The target is an SDR family oxidoreductase.

Target sequence: MKSSGDLTMETNVKGVFLCCKYTIPAMIASGGGSIVNISSQSGLRGVGYSVPYAVSKAGVIHMTTVAAAQYTAQGVRVNCIAPGGVDTPQMRGSTASAEVFIDRNDSHPMGRVGTADEIANLVLWLASDEASYVSGSTYNIDGGAMALAR

Starting minibinder sequence: MRPSGRWDDDIFRAEFYPLAPVDTEEQRAQLAAFLRIARIVLRRLEADPGGERRYPPITLTDEAGLVAVITRRR

Co-folded model of the target and the binder:
Amino acid sequence: MKSSGDLTMETNVKGVFLCCKYTIPAMIASGGGSIVNISSQSGLRGVGYSVPYAVSKAGVIHMTTVAAAQYTAQGVRVNCIAPGGVDTPQMRGSTASAEVFIDRNDSHPMGRVGTADEIANLVLWLASDEASYVSGSTYNIDGGAMALAR
Amino acid sequence: MRPSGRWDDDIFRAEFYPLAPVDTEEQRAQLAAFLRIARIVLRRLEADPGGERRYPPITLTDEAGLVAVITRRR
């Protein structure tokens, strides 16, 4: 059995590869497209996370630039978002204590993790023609967390 | 590659492709979080009744899955 680190890296890289292999030609044939990859602040900063997860998320960020360089001229924009903490039922249900959840909130200058709706708002804007000059970029969406650790 | 889920209406068609096994609680939680974001995106696209050409075909991806949204043009 492959280690969990190997499986994580294969999964994240394979997702980007499959997007290029199967969806980009279809997007080009239909006159263009918009790809939004989801990474993590752990792909930008090397603290508090397992090495395989962080490295695979960094790989997603770099593959975003590679795909954008190759396909933007053919009408396909490729961008990435890097969320901080996001409040989900799964996070609340798996949190060992209220103190652990409060600590996660406090690591964000806004004093809270984000919501799935807040993440979706950025996805929709990046996907839309309003972002027509945006390709190859990664956007933090983390309540200011990356700014703290400069 | 075969989709595991499909959404179709007058504005768009969306297909979901799992990209990782969901054998652990962490994997299932990651999939659920991804799908929560994807469902909000799809619901917002559905609620845009103009059928406007603001959205090209869209792909949303993370380690758990890929959602391809094929925008229909009028």

All structures, and all verdicts on whether a change strengthens, weakens or preserves binding, are computed rather than measured.

Round 1 tests Ala20Leu + Thr59Ile + Asp62Asn against the target, and the prediction is favorable. In a binder loop, Ala20 touches only the target's Thr11, whereas leucine also reaches Lys14, Gly15 and Leu18. Strand position 59 keeps its backbone hydrogen bonds to the target's Ser34 and Val36, and isoleucine adds packing against Thr23, Met27 and Ile35. Further along that strand, Asn62 only grazes the target's Ile38, where aspartate rested. Extra nonpolar contact plausibly helps, though no single change can be credited. This design becomes the parent.

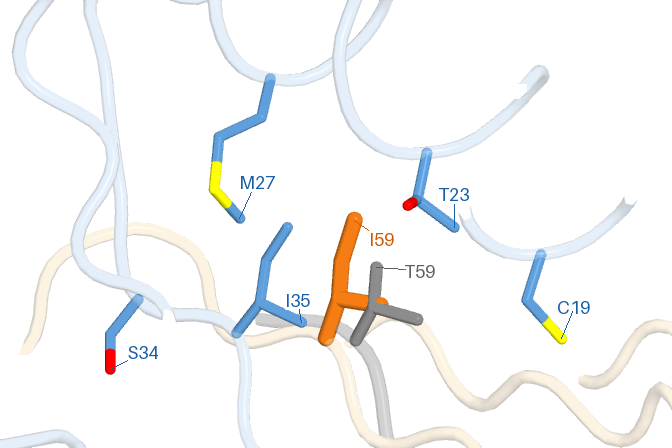
Thr59Ile, with the old side chain gray, the new one orange, and the target's Cys19, Thr23, Met27, Ser34 and Ile35 blue. Here and below, any dashes link polar atoms that lie close in one sampled model; the text counts only contacts that most of the models share.

In round 2, Leu20Phe, applied to this parent, yields a looser predicted binder. Leucine lies along the target helix from Thr11 to Leu18, but phenylalanine finds no lasting contact. Both are hydrophobic, so the difficulty is probably shape: a rigid ring may not settle where a smaller, branched chain does. Leu20 stays.

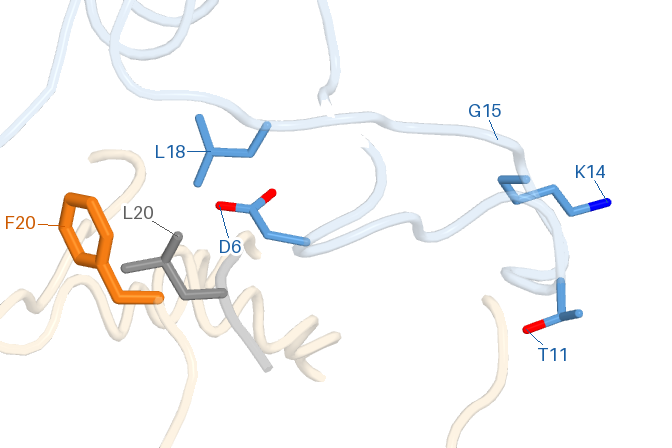
Leu20Phe beside the target's Thr11, Lys14, Gly15 and Leu18.

With Pro56Ala in round 3, the binder likely ranks alongside the parent. Either loop residue rests on the target's Gly33. Alanine, which has the backbone NH that proline lacks, adds a backbone hydrogen bond with the target's Ala127, and the binder's Arg54 gains a salt bridge to the target's Glu130. Greater loop flexibility may offset these gains. The parent is kept.

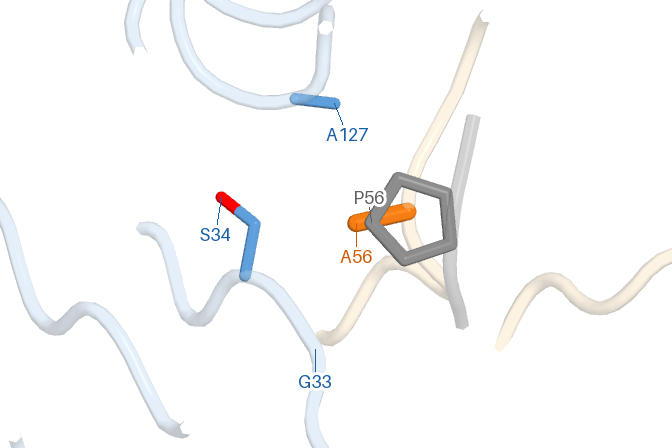
Pro56Ala with the target's Gly33, Ser34 and Ala127.

Round 4's Arg36Val + Leu45Phe + Ile59Leu probably leaves the binder holding the target far less tightly. On the binder's helix, positions 36 and 45 all but lose their respective target partners, Ala116 and Leu124. Leu59 preserves the strand pairing but trades the target's Met27 for Cys19. Any of these could contribute, and none of the changes is carried forward.

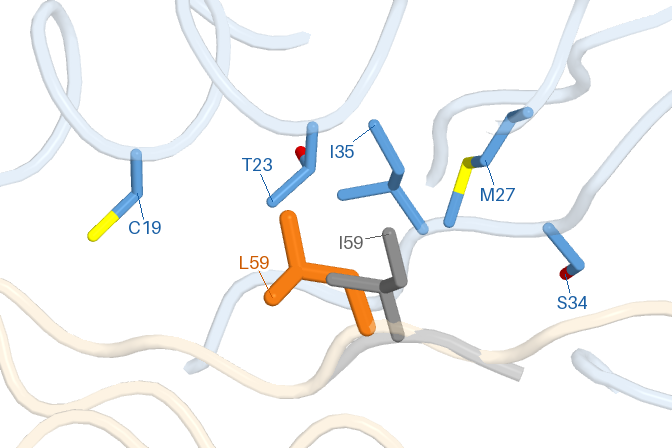
Ile59Leu among the target's Cys19, Thr23, Met27 and Ile35.

The change in round 5 is Leu60Phe, and the computed hold on the target is much looser. This strand residue shifts from the target's Val36 to Ile38 and Val123, while the binder's Phe34 loses its own contact with that isoleucine. The ring may crowd the space where the binder's helix and strand meet the target. Leu60 remains.

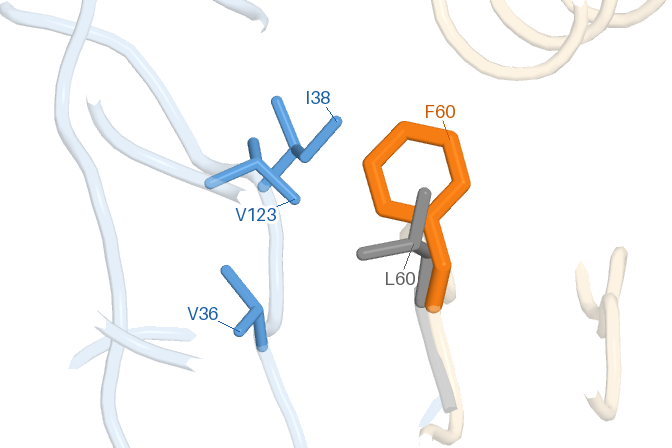
Leu60Phe against the target's Val36, Ile38 and Val123.

Round 6 tries Tyr55Met, with an unfavorable prediction. Methionine touches the same target residues as this loop's tyrosine, Leu124, Ala127 and Ser128, but the binder's neighboring Arg54 loses its backbone hydrogen bond to the target's Asp129. The stiff ring may position the loop better than a flexible chain can, and the parent keeps it.

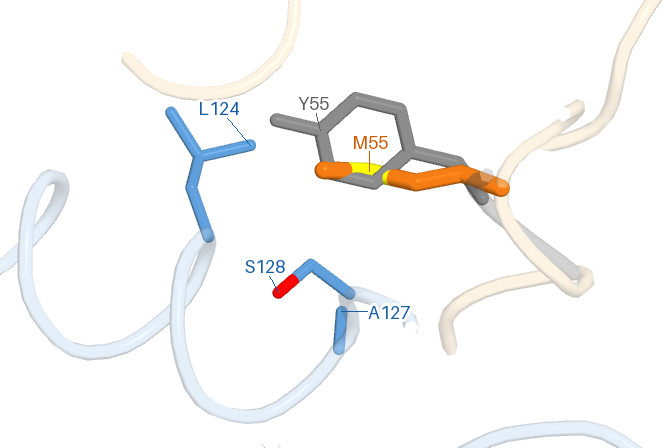
Tyr55Met beside the target's Leu124, Ala127 and Ser128.

Applying Asn62Gln in round 7 yields a far looser binder in the model. Asparagine only skims the target's Cys19 and Ile38, and the longer glutamine skims just Ile38. Elsewhere, the binder's Leu20, Glu63 and Val67 lose touch with the target's Leu18, Ser56 and Thr23, respectively, while its Ile37 and Leu60 gain contacts. The small local difference does not explain so large a drop. The change is discarded.

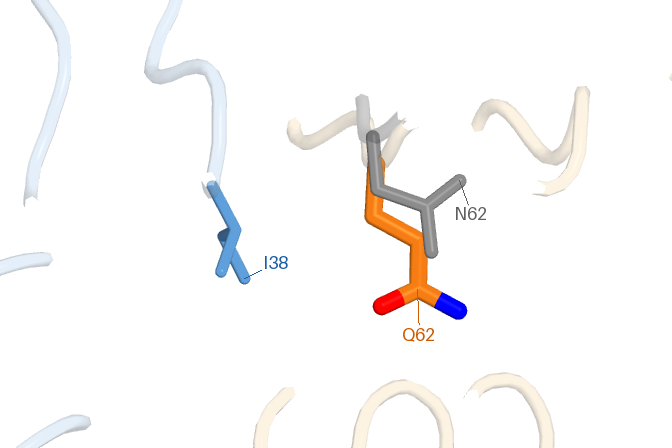
Asn62Gln near the target's Ile38.

With Tyr55Asp in round 8, the binder likely ranks below the parent. Aspartate gives up the ring's packing on the target's Leu124, Ala127 and Ser128, and the binder's flanking Arg54 and Pro56 lose their contacts with the target's Asp129 and Gly33. A short, charged side chain seems ill suited to this largely nonpolar patch. Tyrosine is retained.

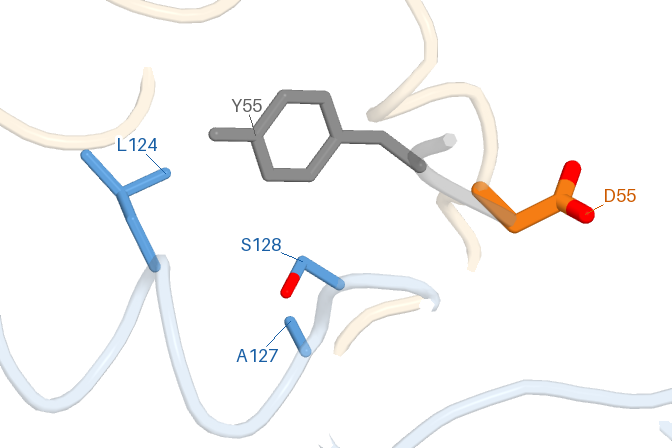
Tyr55Asp with the target's Leu124, Ala127 and Ser128.

In round 9, Arg36Trp + Gly65Ile + Val67Phe probably leaves the design binding much less tightly. Position 36 moves from the target's Ala116 to Pro89. In the binder's last strand, Ile65 scarcely reaches the target, like the glycine before it, and Phe67 keeps valine's target partners, Cys19 and Thr23. The binder's Leu19 and Leu20 both come off the target's Leu18, suggesting that added bulk displaces their loop, though the changes cannot be separated. The parent stands.

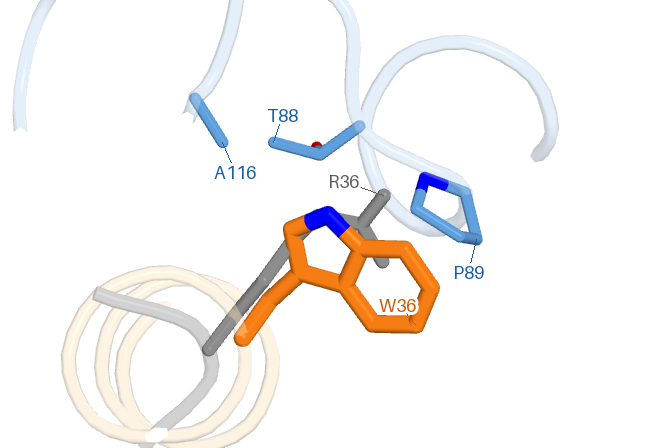
Arg36Trp near the target's Thr88, Pro89 and Ala116.

Round 10's change is Asn62His, and the predicted hold is neither tighter nor looser. Histidine brushes the target's Ile38 and Lys57, engaging as lightly as asparagine. The contacts lost elsewhere with glutamine are lost here too, so those losses alone cannot explain glutamine's result. Asn62 stays.

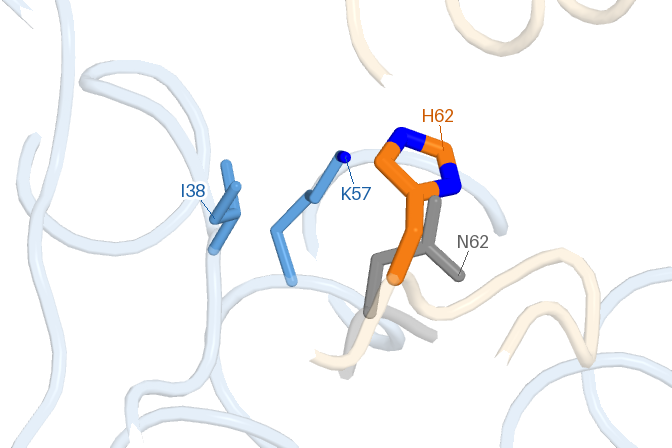
Asn62His beside the target's Ile38 and Lys57.

Round 11 tests Ala29Met + Pro56Asp + Ala64Ile, with no computed effect overall. On the binder's helix, Met29 reaches the target's Ser94, where alanine only grazed Gln90. Asp56 adds a salt bridge to the target's Arg77 and a backbone hydrogen bond to Ala127, while binder loop position 64 remains at the margin. Exposed salt bridges often contribute little because water competes for the charges, which may apply here. The parent is unchanged.

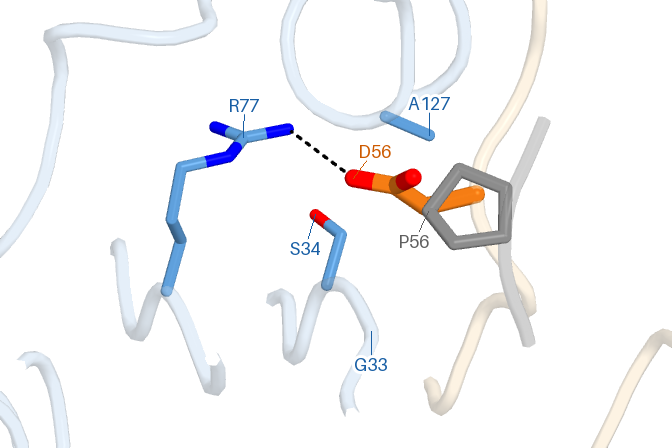
Pro56Asp with the target's Gly33, Ser34, Arg77 and Ala127.

In round 12, Ile37Leu yields a binder predicted to hold the target more tightly. This helix residue keeps the target's Ile119, releases Ala116 and picks up Ile38 and Ala120, although the binder's Leu60 leaves the target's Val36. Leucine has the same volume but branches further from the backbone, which may let it span the target's strand and helix; it also generally suits helices better. This design is the new parent.

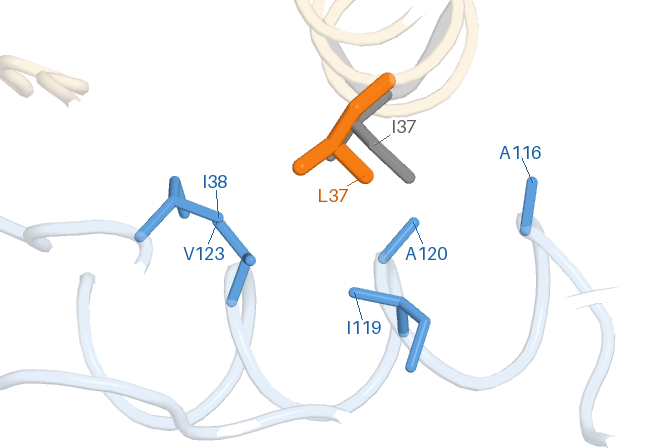
Ile37Leu among the target's Ile38, Ala116, Ile119, Ala120 and Val123.

With Arg13Glu + Phe34Leu + Pro56Ala in round 13, the binder likely ranks far below the parent. Strand position 13 has no stable target contact with either charge. Helix position 34 goes from none to a light touch on the target's Ile38, and Ala56 again bonds to the backbone of the target's Ala127. Since Pro56Ala alone is neutral in the earlier parent, suspicion falls on the other changes, perhaps through the binder's own fold. All are dropped.

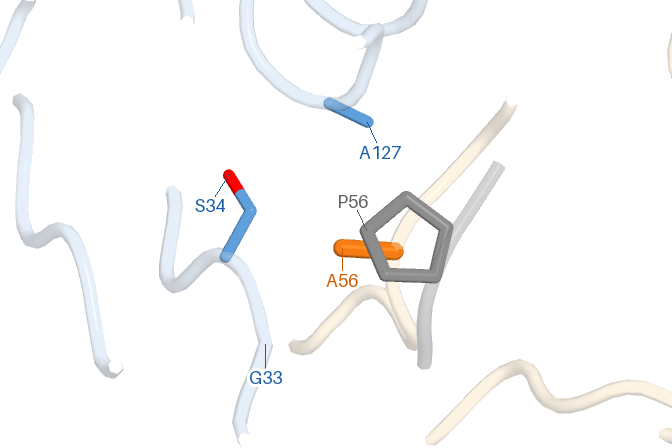
Pro56Ala near the target's Gly33, Ser34 and Ala127.

Met1Pro, in round 14, probably leaves the binder gripping the target much less tightly. The parent's terminal methionine has no settled contact, whereas proline rests on the target's Tyr22, and the binder's Arg53 gains packing with the target's Trp125, Ser128 and Glu130. These added contacts do not account for the decline. Met1 is kept.

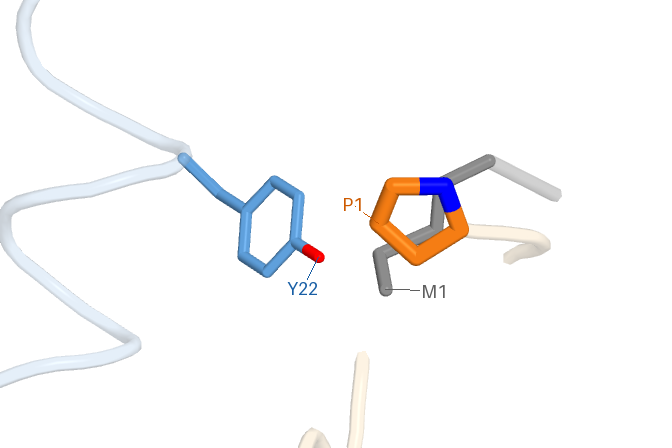
Met1Pro beside the target's Tyr22.

The change in round 15 is Val41Ile, and the modelled hold is about the same. Both helix residues sit against the target's Ala120, Val123 and Leu124. The extra carbon finds no new partner, and the binder's Leu37 loses the target's Ile38, so the site appears to tolerate the larger residue without rewarding it. Valine remains.

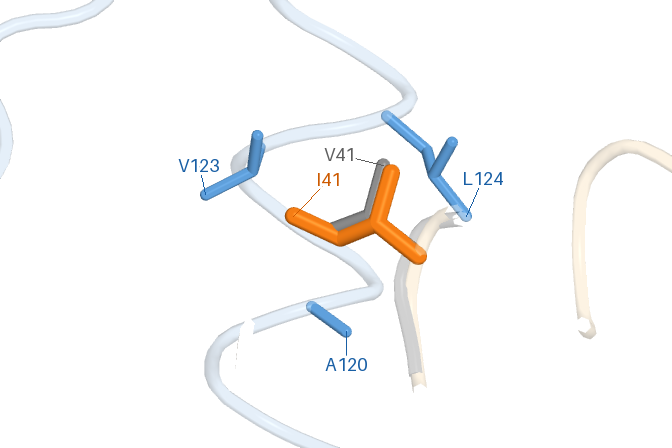
Val41Ile against the target's Ala120, Val123 and Leu124.

For Asp23Arg in round 16, the prediction is unfavorable. Neither loop residue makes lasting contact with the target. Elsewhere, the binder's Arg53 gains a salt bridge to the target's Glu130, while the binder's Leu20 loses the target's Gly15. Reversing the charge might disturb the loop, but the contacts give no clear cause. The change is not adopted.

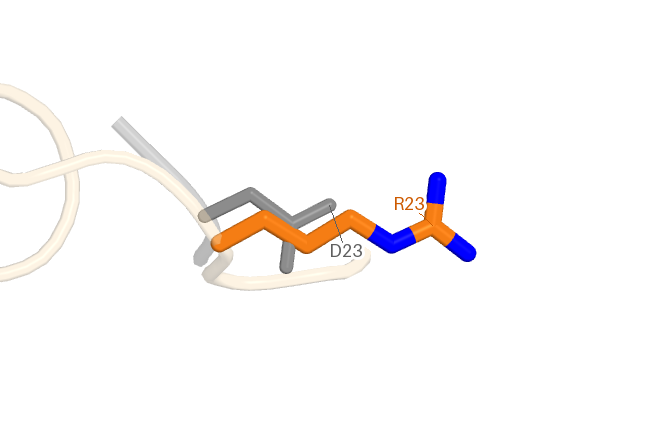
Asp23Arg, with no target residue close enough to be drawn.

The best design is the one from round 12. It carries Ala20Leu + Ile37Leu + Thr59Ile + Asp62Asn, is predicted to rank far above the start, and has a confidently modelled interface.

Final sequence: MRPSGRWDDDIFRAEFYPLLPVDTEEQRAQLAAFLRLARIVLRRLEADPGGERRYPPIILTNEAGLVAVITRRR

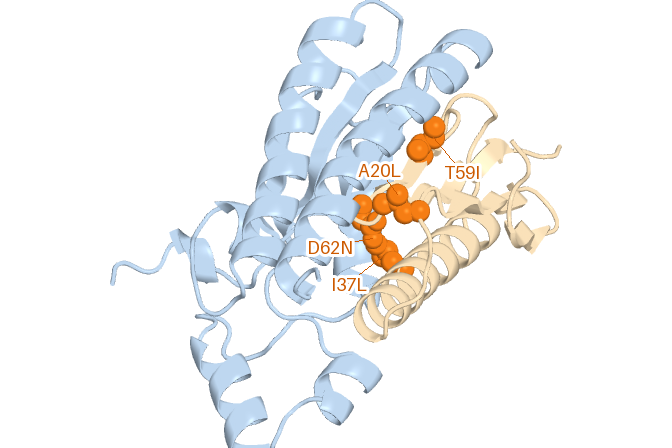
The whole final complex, with the target pale blue, the binder pale orange, and side chains that differ from the start as orange spheres.

For this target, the predictions favor a paired strand flanked by well-fitted nonpolar side chains. The binder's Ile59 and Thr61 bond to the backbone of the target's Ser34, Val36 and Ile38, and the binder's Glu63 forms a salt bridge with the target's Lys57. On the binder's helix, leucine at 37 and valine or isoleucine at 41 suit the target's surface around Ala120, with the binder's Ile40, Arg44 and Leu45 extending the contact. In the binder's loops, leucine is preferred to phenylalanine at 20, and tyrosine to methionine or aspartate at 55, while position 56 is more forgiving.

The predictions also discourage phenylalanine at binder position 60, glutamine at 62, proline at 1 and arginine at 23, the last three showing that positions with little target contact can still matter. Replacing the binder's Arg36 fares poorly too, but is only tested alongside other changes. Overall, the models favor aliphatic side chains of fitting shape over added aromatic bulk or extra salt bridges at the rim.